# A helical minibinder against an SCP2 domain

The surface that the binder covered on its target, an SCP2 domain-containing protein from Sphingomonas, was almost entirely helical, with nonpolar side chains lying among charged ones. The binder, 93 residues long, faced it with its second and third helices.

Target sequence: MTFAAAAVQPAVPLETLDHWLGDFRDRFNANVRAAKLTAGWNRRLLVDATDTARSVVLTVTGTRVTDIRDGTEGTGDTPFVTLSGEERTLIEIFAGRYNPSSAVIDGQLEVYSDARDKVKLEALAMVIWGL

Starting binder: SNNDLQARKDAEKILALFQELKDAIEKAIATGDPQLKADLGGFFKAWFAIEFQVEDFVQKFPEHEELIKQLEEKGLEVLLTKREAMRIVKANS

This is the structural model for those sequences.
């Protein structure tokens, strides 16, 4: 007799950092304006969840998010841009529910990058989430 | 050359758009709420539109490094002014 599970779990739980980083990649990679905005802008986005000590790197090259992997190094050797905050804050940002500029103003997000990268990230948030 | 003249003309136009936007934001800050809160969305859209003109400039005139630097610095200046407006609106909420 086979026991059927009460419910089928999604491959990646919906309210997790993993889910929303994947959603961000999919939105980014389907967006022609994001491609235009990131021409020649090659970076590793280090997402640093300070309360859970979790780190994930998204590699942005060739106008696409080409890789997402746990850890602090990612793939390639492009410059880092670091987004640092509590995991729930990062989830709300990548879900498009929390404006990244508001999060910085509120003291919930730190962005470690050069000045031009901050401009690019603001424009990307507008392109991806309309924020 | 004609390329250099066109690059300078295009950059000057973009710089003027940024300055015009900065002046509008500063005027709105001085006016205060509720008008400042009502205007924020328009400021974000305007800043975004000008940043895309900067990206078009970089693609068209990649060799004009000094003009590109000026455009990037001005864009940041206006972004920081926009963030000041956001801060004021949030403080009044």
């Amino acid at each position: 007799m086979t026991f059927a599970a009460a419910a089928v779990q999604p491959a990646v739980p919906l309210e997790t950092l993993d889910h929303w980083l994947g959603d961000f990649r999919d939105r980014f990679n389907a967006n022609v304006r994001a491609a235009k905005l990131t021409a020649g802008w090659n970076r590793r986005l280090l997402v640093d969840a300070t309360d859970t000590a979790r780190s994930v790197v998204l590699t942005v090259t060739g106008t696409r998010v080409t890789d997402i992997r746990d850890g602090t190094e990612g793939t390639g050797d492009t410059p880092f841009v670091t987004l640092s905050g509590e995991e729930r804050t990062l989830i709300e940002i990548f879900a498009g529910r929390y404006n990244p500029s508001s999060a910085v103003i509120d003291g919930q997000l730190e962005v470690y990058s050069d000045a031009r990268d901050k401009v690019k990230l603001e424009a990307l948030a507008m392109v991806i989430w309309g924020l | 050359s004609n390329n250099d003249l066109q690059a300078r003309k295009d950059a000057e136009k973009i710089l003027a758009l940024f300055q015009e936007l900065k002046d509008a934001i500063e005027k709105a800050i001085a006016t205060g709420d509720p008008q400042l809160k009502a205007d924020l969305g328009g400021f974000f859209k305007a800043w975004f539109a000008i940043e895309f003109q900067v990206e078009d400039f970089v693609q068209k005139f990649p060799e004009h490094e000094e003009l590109i630097k000026q455009l990037e610095e001005k864009g940041l200046e206006v972004l920081l002014t926009k963030r000041e407006a956001m801060r004021i609106v949030k403080a009044n909420s």

Every structure and effect described here was computed rather than measured.

Binder helix 2 laid W47, F48 and F52 across a target patch that included L37, V119, A123, M126 and V127. Helix 3 ran from the target's R116, past E122, to I105 and D106. Each mutant carried one swap and was compared with the template, meaning the best design up to that point.

## Side chains along both helices

The E51D mutant was predicted to be a worse binder than the starting template. Binder E51 had rested against target V119, whereas the mutant could not be placed reliably on the target. Aspartate keeps the charge but has one less methylene, so it may have offered valine less nonpolar surface.

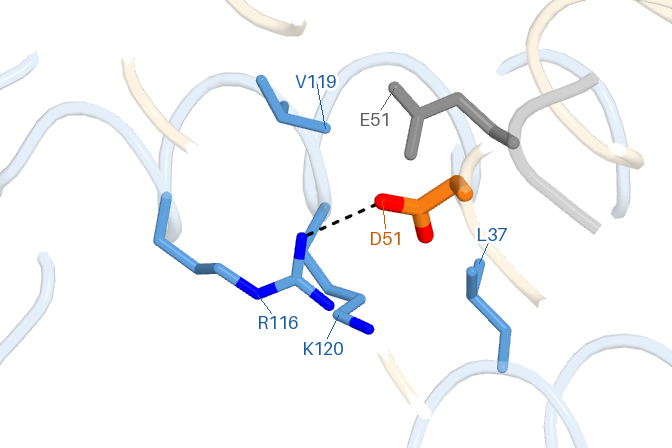
E51D near target L37, R116, V119 and K120, with the old side chain gray, the new one orange and target residues blue. Only one of the repeated predictions is pictured each time, with dashes for its possible hydrogen bonds; the discussion ignores those that don't recur across predictions.

R87M likely made a poorer binder than the template. The arginine, on helix 3, had leaned on target I105. Methionine would ordinarily suit an isoleucine neighbour, and with no dependable model of the complex, the loss went unexplained.

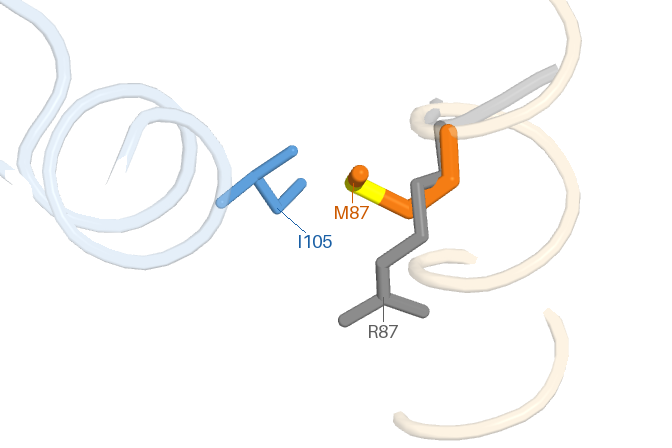
R87M laid onto the template's pose, beside target I105.

On helix 2, E55R decreased the predicted affinity. The glutamate had formed salt bridges with target R116 and K120. The mutant's position was uncertain, but reversing the charge plausibly turned attraction into repulsion.

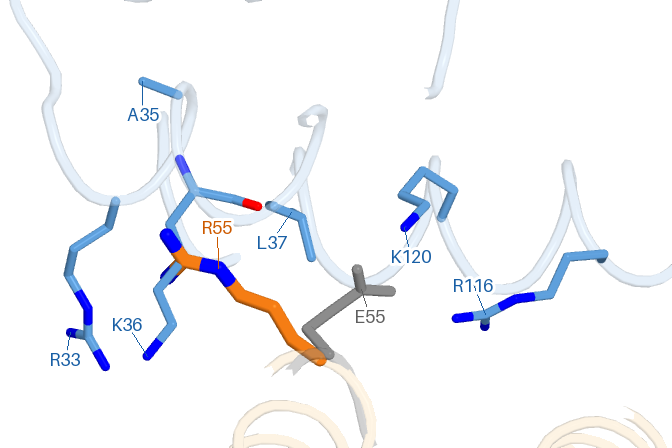
E55R laid onto the template's pose, near target K36, L37, R116 and K120.

Swapping in E55W was expected to leave the binder weaker. No trustworthy arrangement emerged, though a neutral indole could not have replaced the salt bridges to target R116 and K120.

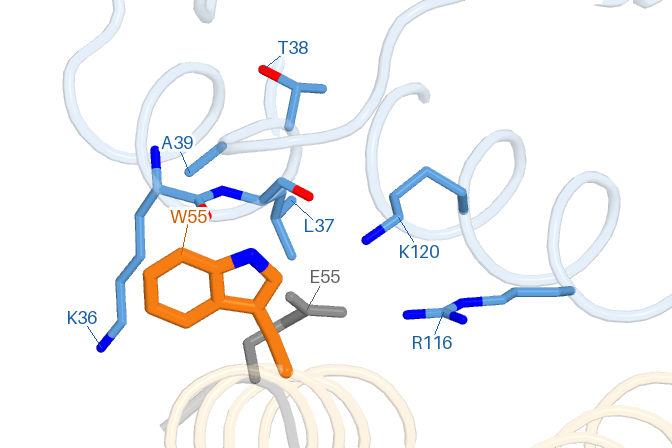
E55W with target K36, L37, R116 and K120.

The L79D mutant was modelled as a worse binder than the template. L79, on helix 3, had lain against target V119 and E122. The new contacts were unresolved, but aspartate presumably removed nonpolar contact and brought like charges together.

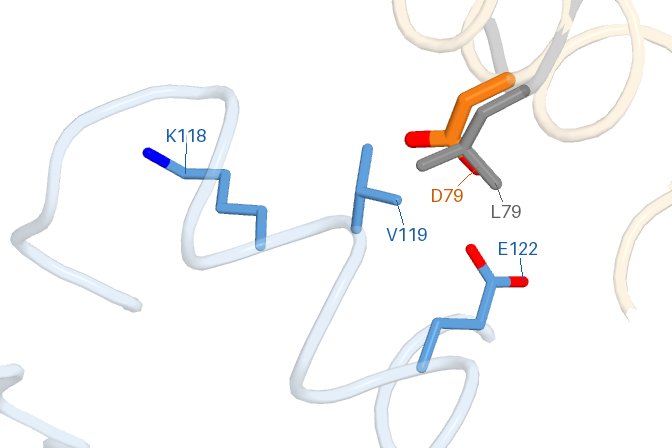
L79D with target K118, V119 and E122.

## Helix 2 and the nonpolar patch

E51V likely made a far better binder, and this mutant became the template. Valine met target V119, as glutamate had, while binder F44 gained contacts with target E122, M126 and L131. Burying a carboxylate costs it favorable interactions with water, so a compact hydrocarbon probably suited this spot better than either acid.

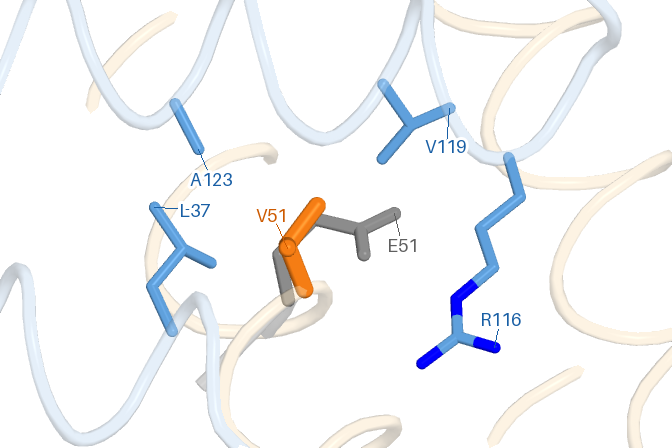
E51V with target L37, R116, V119 and A123.

The F44A swap increased the predicted affinity and was carried forward alongside V51. Alanine gave up the ring's contacts with target E122 and L131 and only grazed M126, but binder W47 now reached M126. The smaller residue may have let the tryptophan settle in, a reminder that a side chain can make contacts and still be a liability.

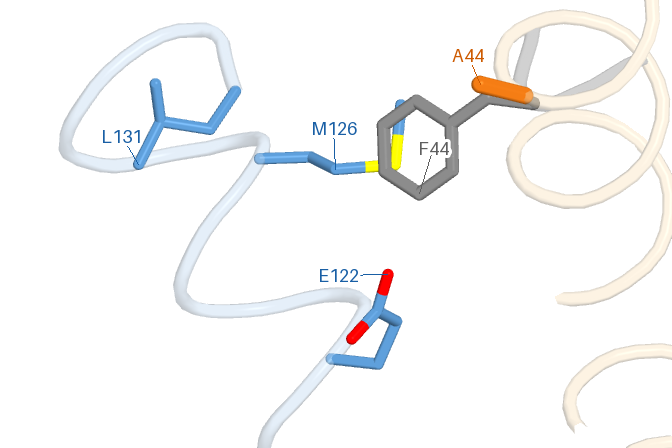
F44A with target E122, M126 and L131.

Swapping in F48Y was expected to leave the binder about equally good, so the template kept F48. Phenylalanine had touched target R33, A123, M126 and V127. Tyrosine retained only A123 and M126, and binder W47 lost its contact with M126. The contacts did not explain why these losses were tolerated.

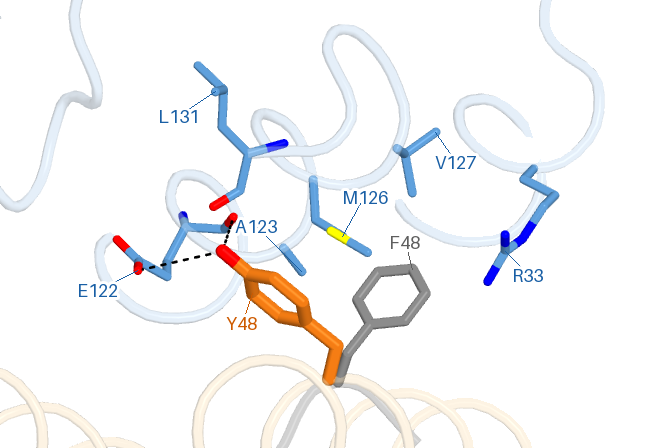
F48Y with target R33, A123, M126 and V127.

Made this time on the template carrying V51 and A44, the E55W mutant was predicted to be a far worse binder. Here E55 had touched target L37 and paired with K120. Tryptophan lay against target K36 and L37 and hydrogen-bonded to the backbone of K36, which apparently did not repay the lost salt bridge.

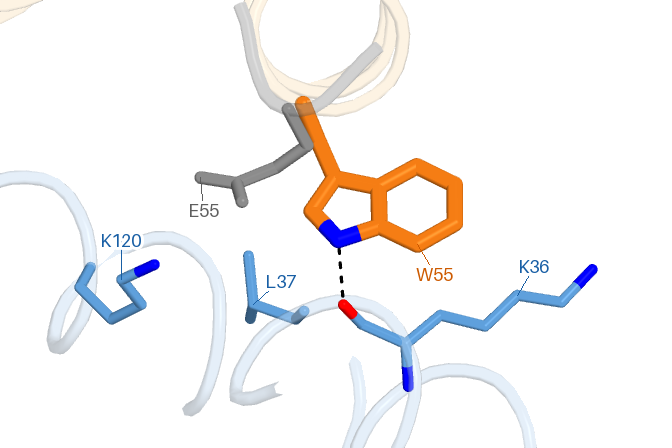
E55W with target K36, L37 and K120.

## Helix 3 and the flanks of the patch

G75F likely made a far poorer binder than the template. The glycine, on helix 3, had only brushed target V119, whereas phenylalanine pressed against K118, V119 and E122, and the binder shifted. Its E72 gained target A115, but its W47 lost V119 and A123, and its F48 lost R33. The ring seemed to act as a wedge, making its own contacts at the expense of helix 2.

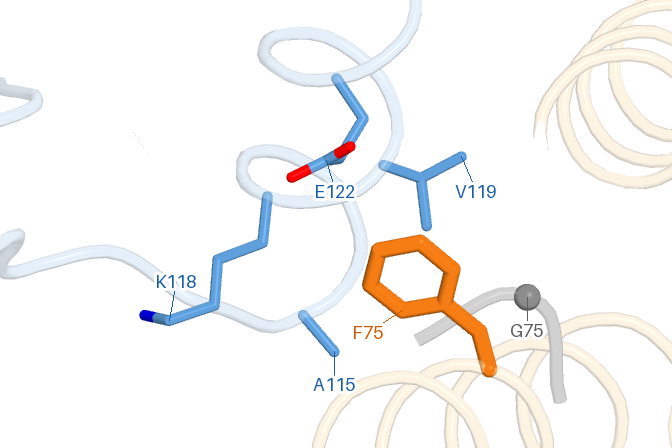
G75F with target A115, K118, V119 and E122.

Farther along helix 3, M86E decreased the computed affinity. Methionine had fitted against target S101 and I105, which glutamate scarcely reached. A flexible nonpolar chain was probably a better cover for isoleucine than a charged group that prefers water.

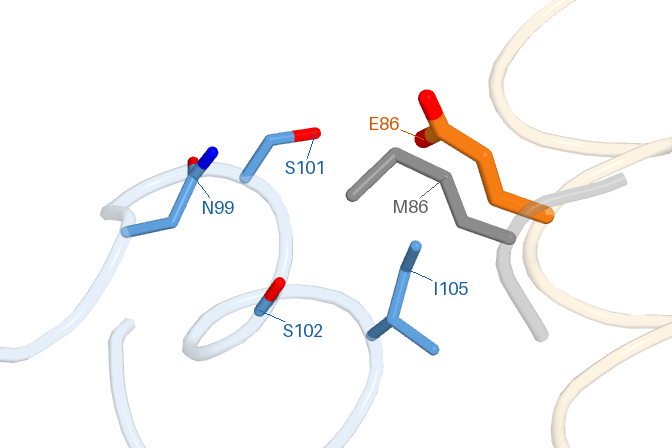
M86E with target N99, S101, S102 and I105.

Swapping in F52N on helix 2 was expected to weaken binding. The ring had spanned target K36, L37 and V127, while asparagine held no consistent contact. The short polar side chain appeared to surrender that packing and supply nothing in exchange.

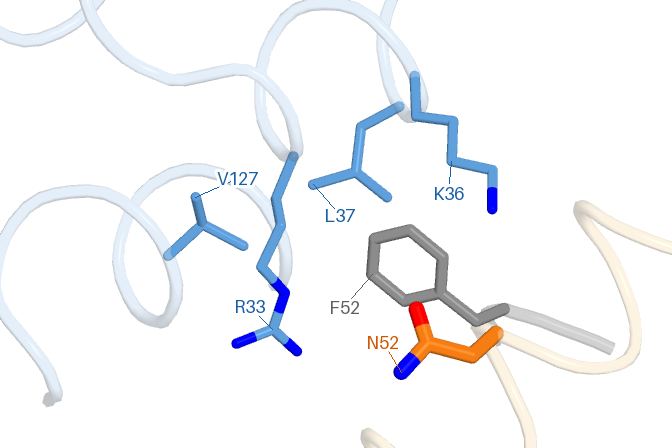
F52N with target R33, K36, L37 and V127.

The R83S mutant was modelled as a worse binder than the template. Arginine had hydrogen-bonded to target S101, lain along S101 and I105, and formed a salt bridge with E122. Serine kept just a glancing touch on I105, presumably lacking both the reach and the charge to do more.

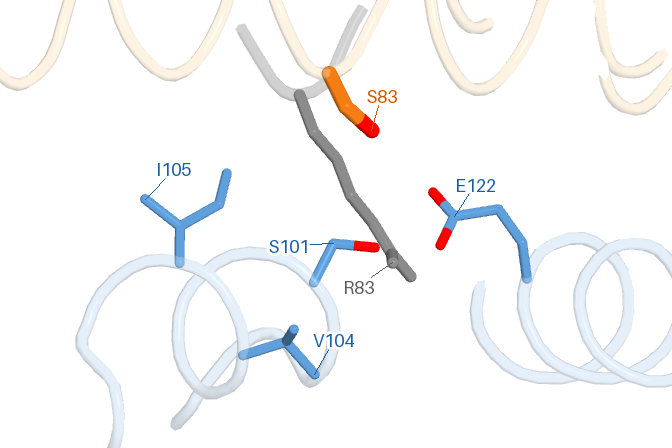
R83S with target S101, V104, I105 and E122.

L79K likely made a far poorer binder. In this template the leucine had rested on target E122, and the mutant had no reliable placement. Lysine might have paired with that glutamate, but target K118 was also nearby. Since aspartate had lost ground too, the position seemed to prefer a nonpolar side chain to either charge.

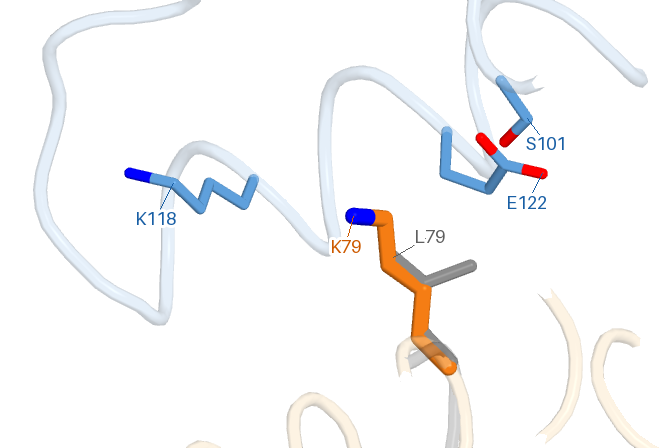
L79K laid onto the template's pose, near target S101, K118 and E122.

## Around the aromatic residues of helix 2

The A44V swap decreased the predicted affinity. Valine made fuller contact with target M126 than alanine had, yet, as with phenylalanine, more contact did not help. Its extra bulk or its lower helix propensity may have been responsible.

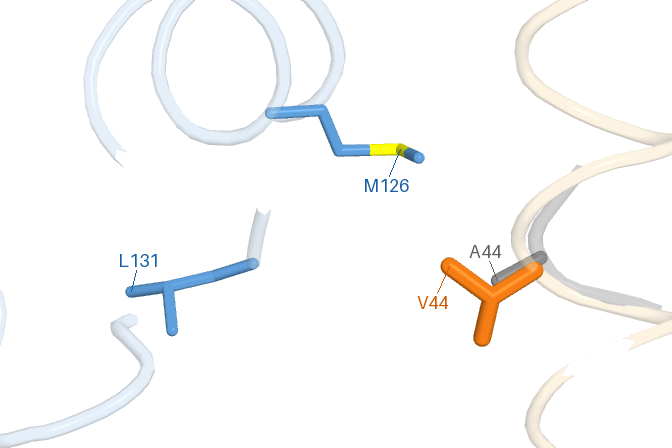
A44V with target M126 and L131.

Swapping in V51M was expected to leave the binder far weaker. Methionine still met target V119, and binder L76 gained a contact with that same residue, so the contacts alone gave no explanation. One reading was that this site needed compactness as well as nonpolar character.

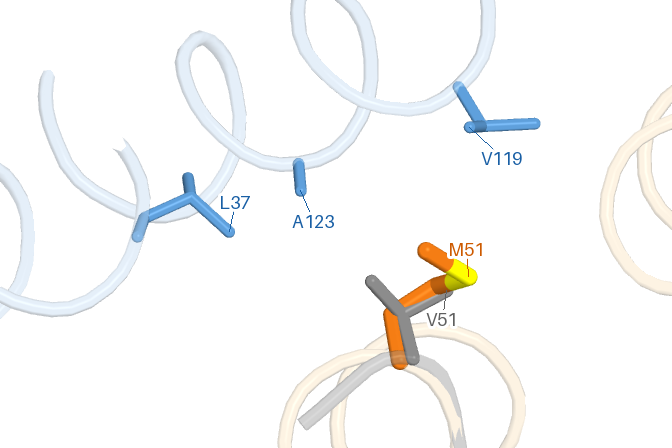
V51M with target L37, V119 and A123.

The F52E mutant was predicted to be about as good a binder as the template, which retained F52. Glutamate traded the ring's packing against target K36, L37 and V127 for a salt bridge with R33. That charge pair may have supplied the compensation that neutral asparagine could not.

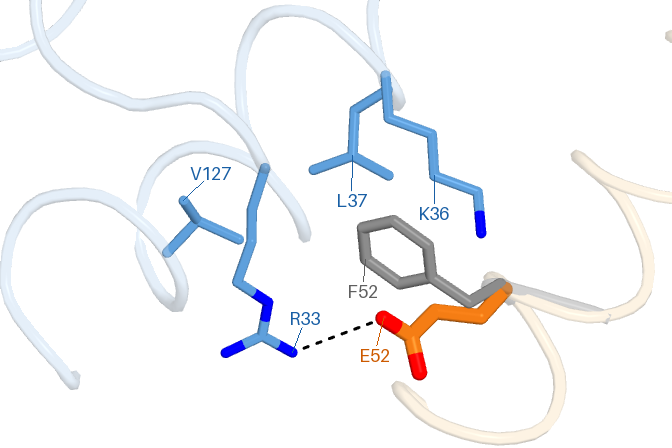
F52E with target R33, K36, L37 and V127.

A44L likely made a poorer binder than the template. Leucine, like alanine, only skimmed target M126, and binder W47 lost its hold on that methionine. Because leucine forms helices readily, size was the simpler explanation for alanine's advantage over all three larger residues.

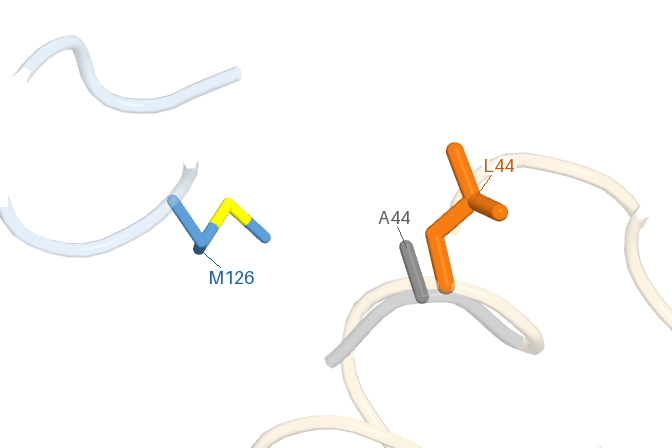
A44L beside target M126.

## Helix 3 beside the target's R116

The E72Y swap increased the predicted affinity, and the mutant became the template. Glutamate had lain against target R116 and formed a salt bridge with it. Tyrosine gave up the charge pair but packed against both R116 and V119 and hydrogen-bonded to K120, while binder R83 gained contact with target V104. A ring tipped with a hydroxyl plausibly suited this boundary between nonpolar and charged surface.

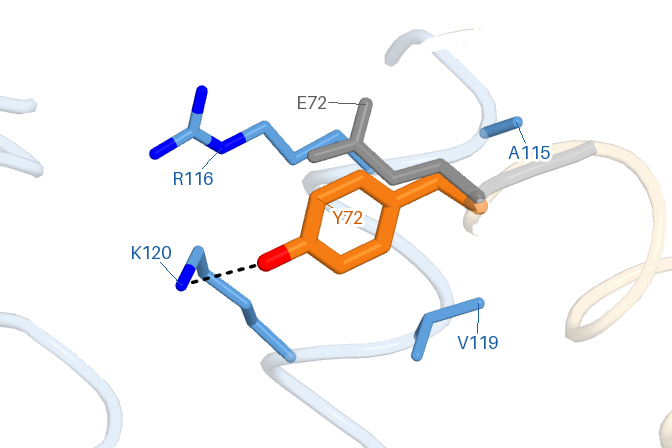
E72Y with target A115, R116, V119 and K120.

## The whole interface

The best design overall combined F44A, E51V and E72Y. Its interface was modelled with confidence, and it was predicted to bind far better than the starting design.

Final binder: SNNDLQARKDAEKILALFQELKDAIEKAIATGDPQLKADLGGFAKAWFAIVFQVEDFVQKFPEHEELIKQLYEKGLEVLLTKREAMRIVKANS

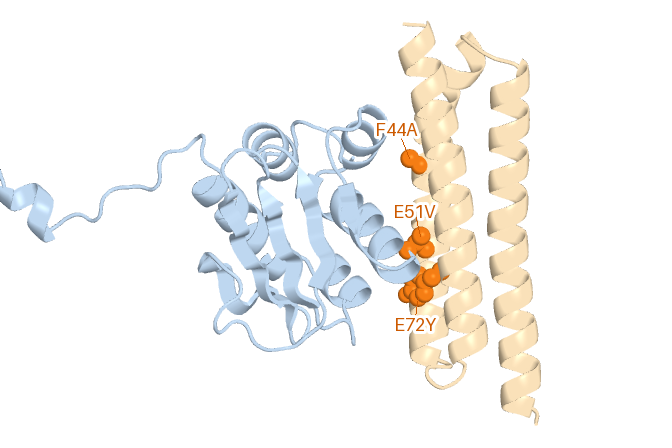
The final complex, with the target pale blue, the binder pale orange and the side chains from F44A, E51V and E72Y as orange spheres.

On helix 2, the predictions favored aromatic residues at binder positions 47 and 48 over the target's A123 and M126, although W47 itself was never swapped. Beside them, they preferred a small alanine at 44 and a compact, nonpolar valine at 51. Position 52 could either pack through phenylalanine or pair with target R33 through glutamate, while 55 did best as a glutamate facing target K120.

On helix 3, they favored tyrosine at 72, glycine at 75, leucine at 79, an arginine at 83 that linked target S101 and E122, and M86 and R87 against target I105. Binder D56, K82 and K90 formed salt bridges with target K36, E122 and D106, respectively, but their importance went untested.

The predictions argued against added bulk at binder positions 44 and 75, an acid or a long chain at 51, a short neutral amide at 52, charge at 79, an acid at 86, and giving up E55, R83 or R87. Overall, they favored a binder whose small side chains left room for its aromatic ones to lie against the nonpolar patch, with complementary charges around it.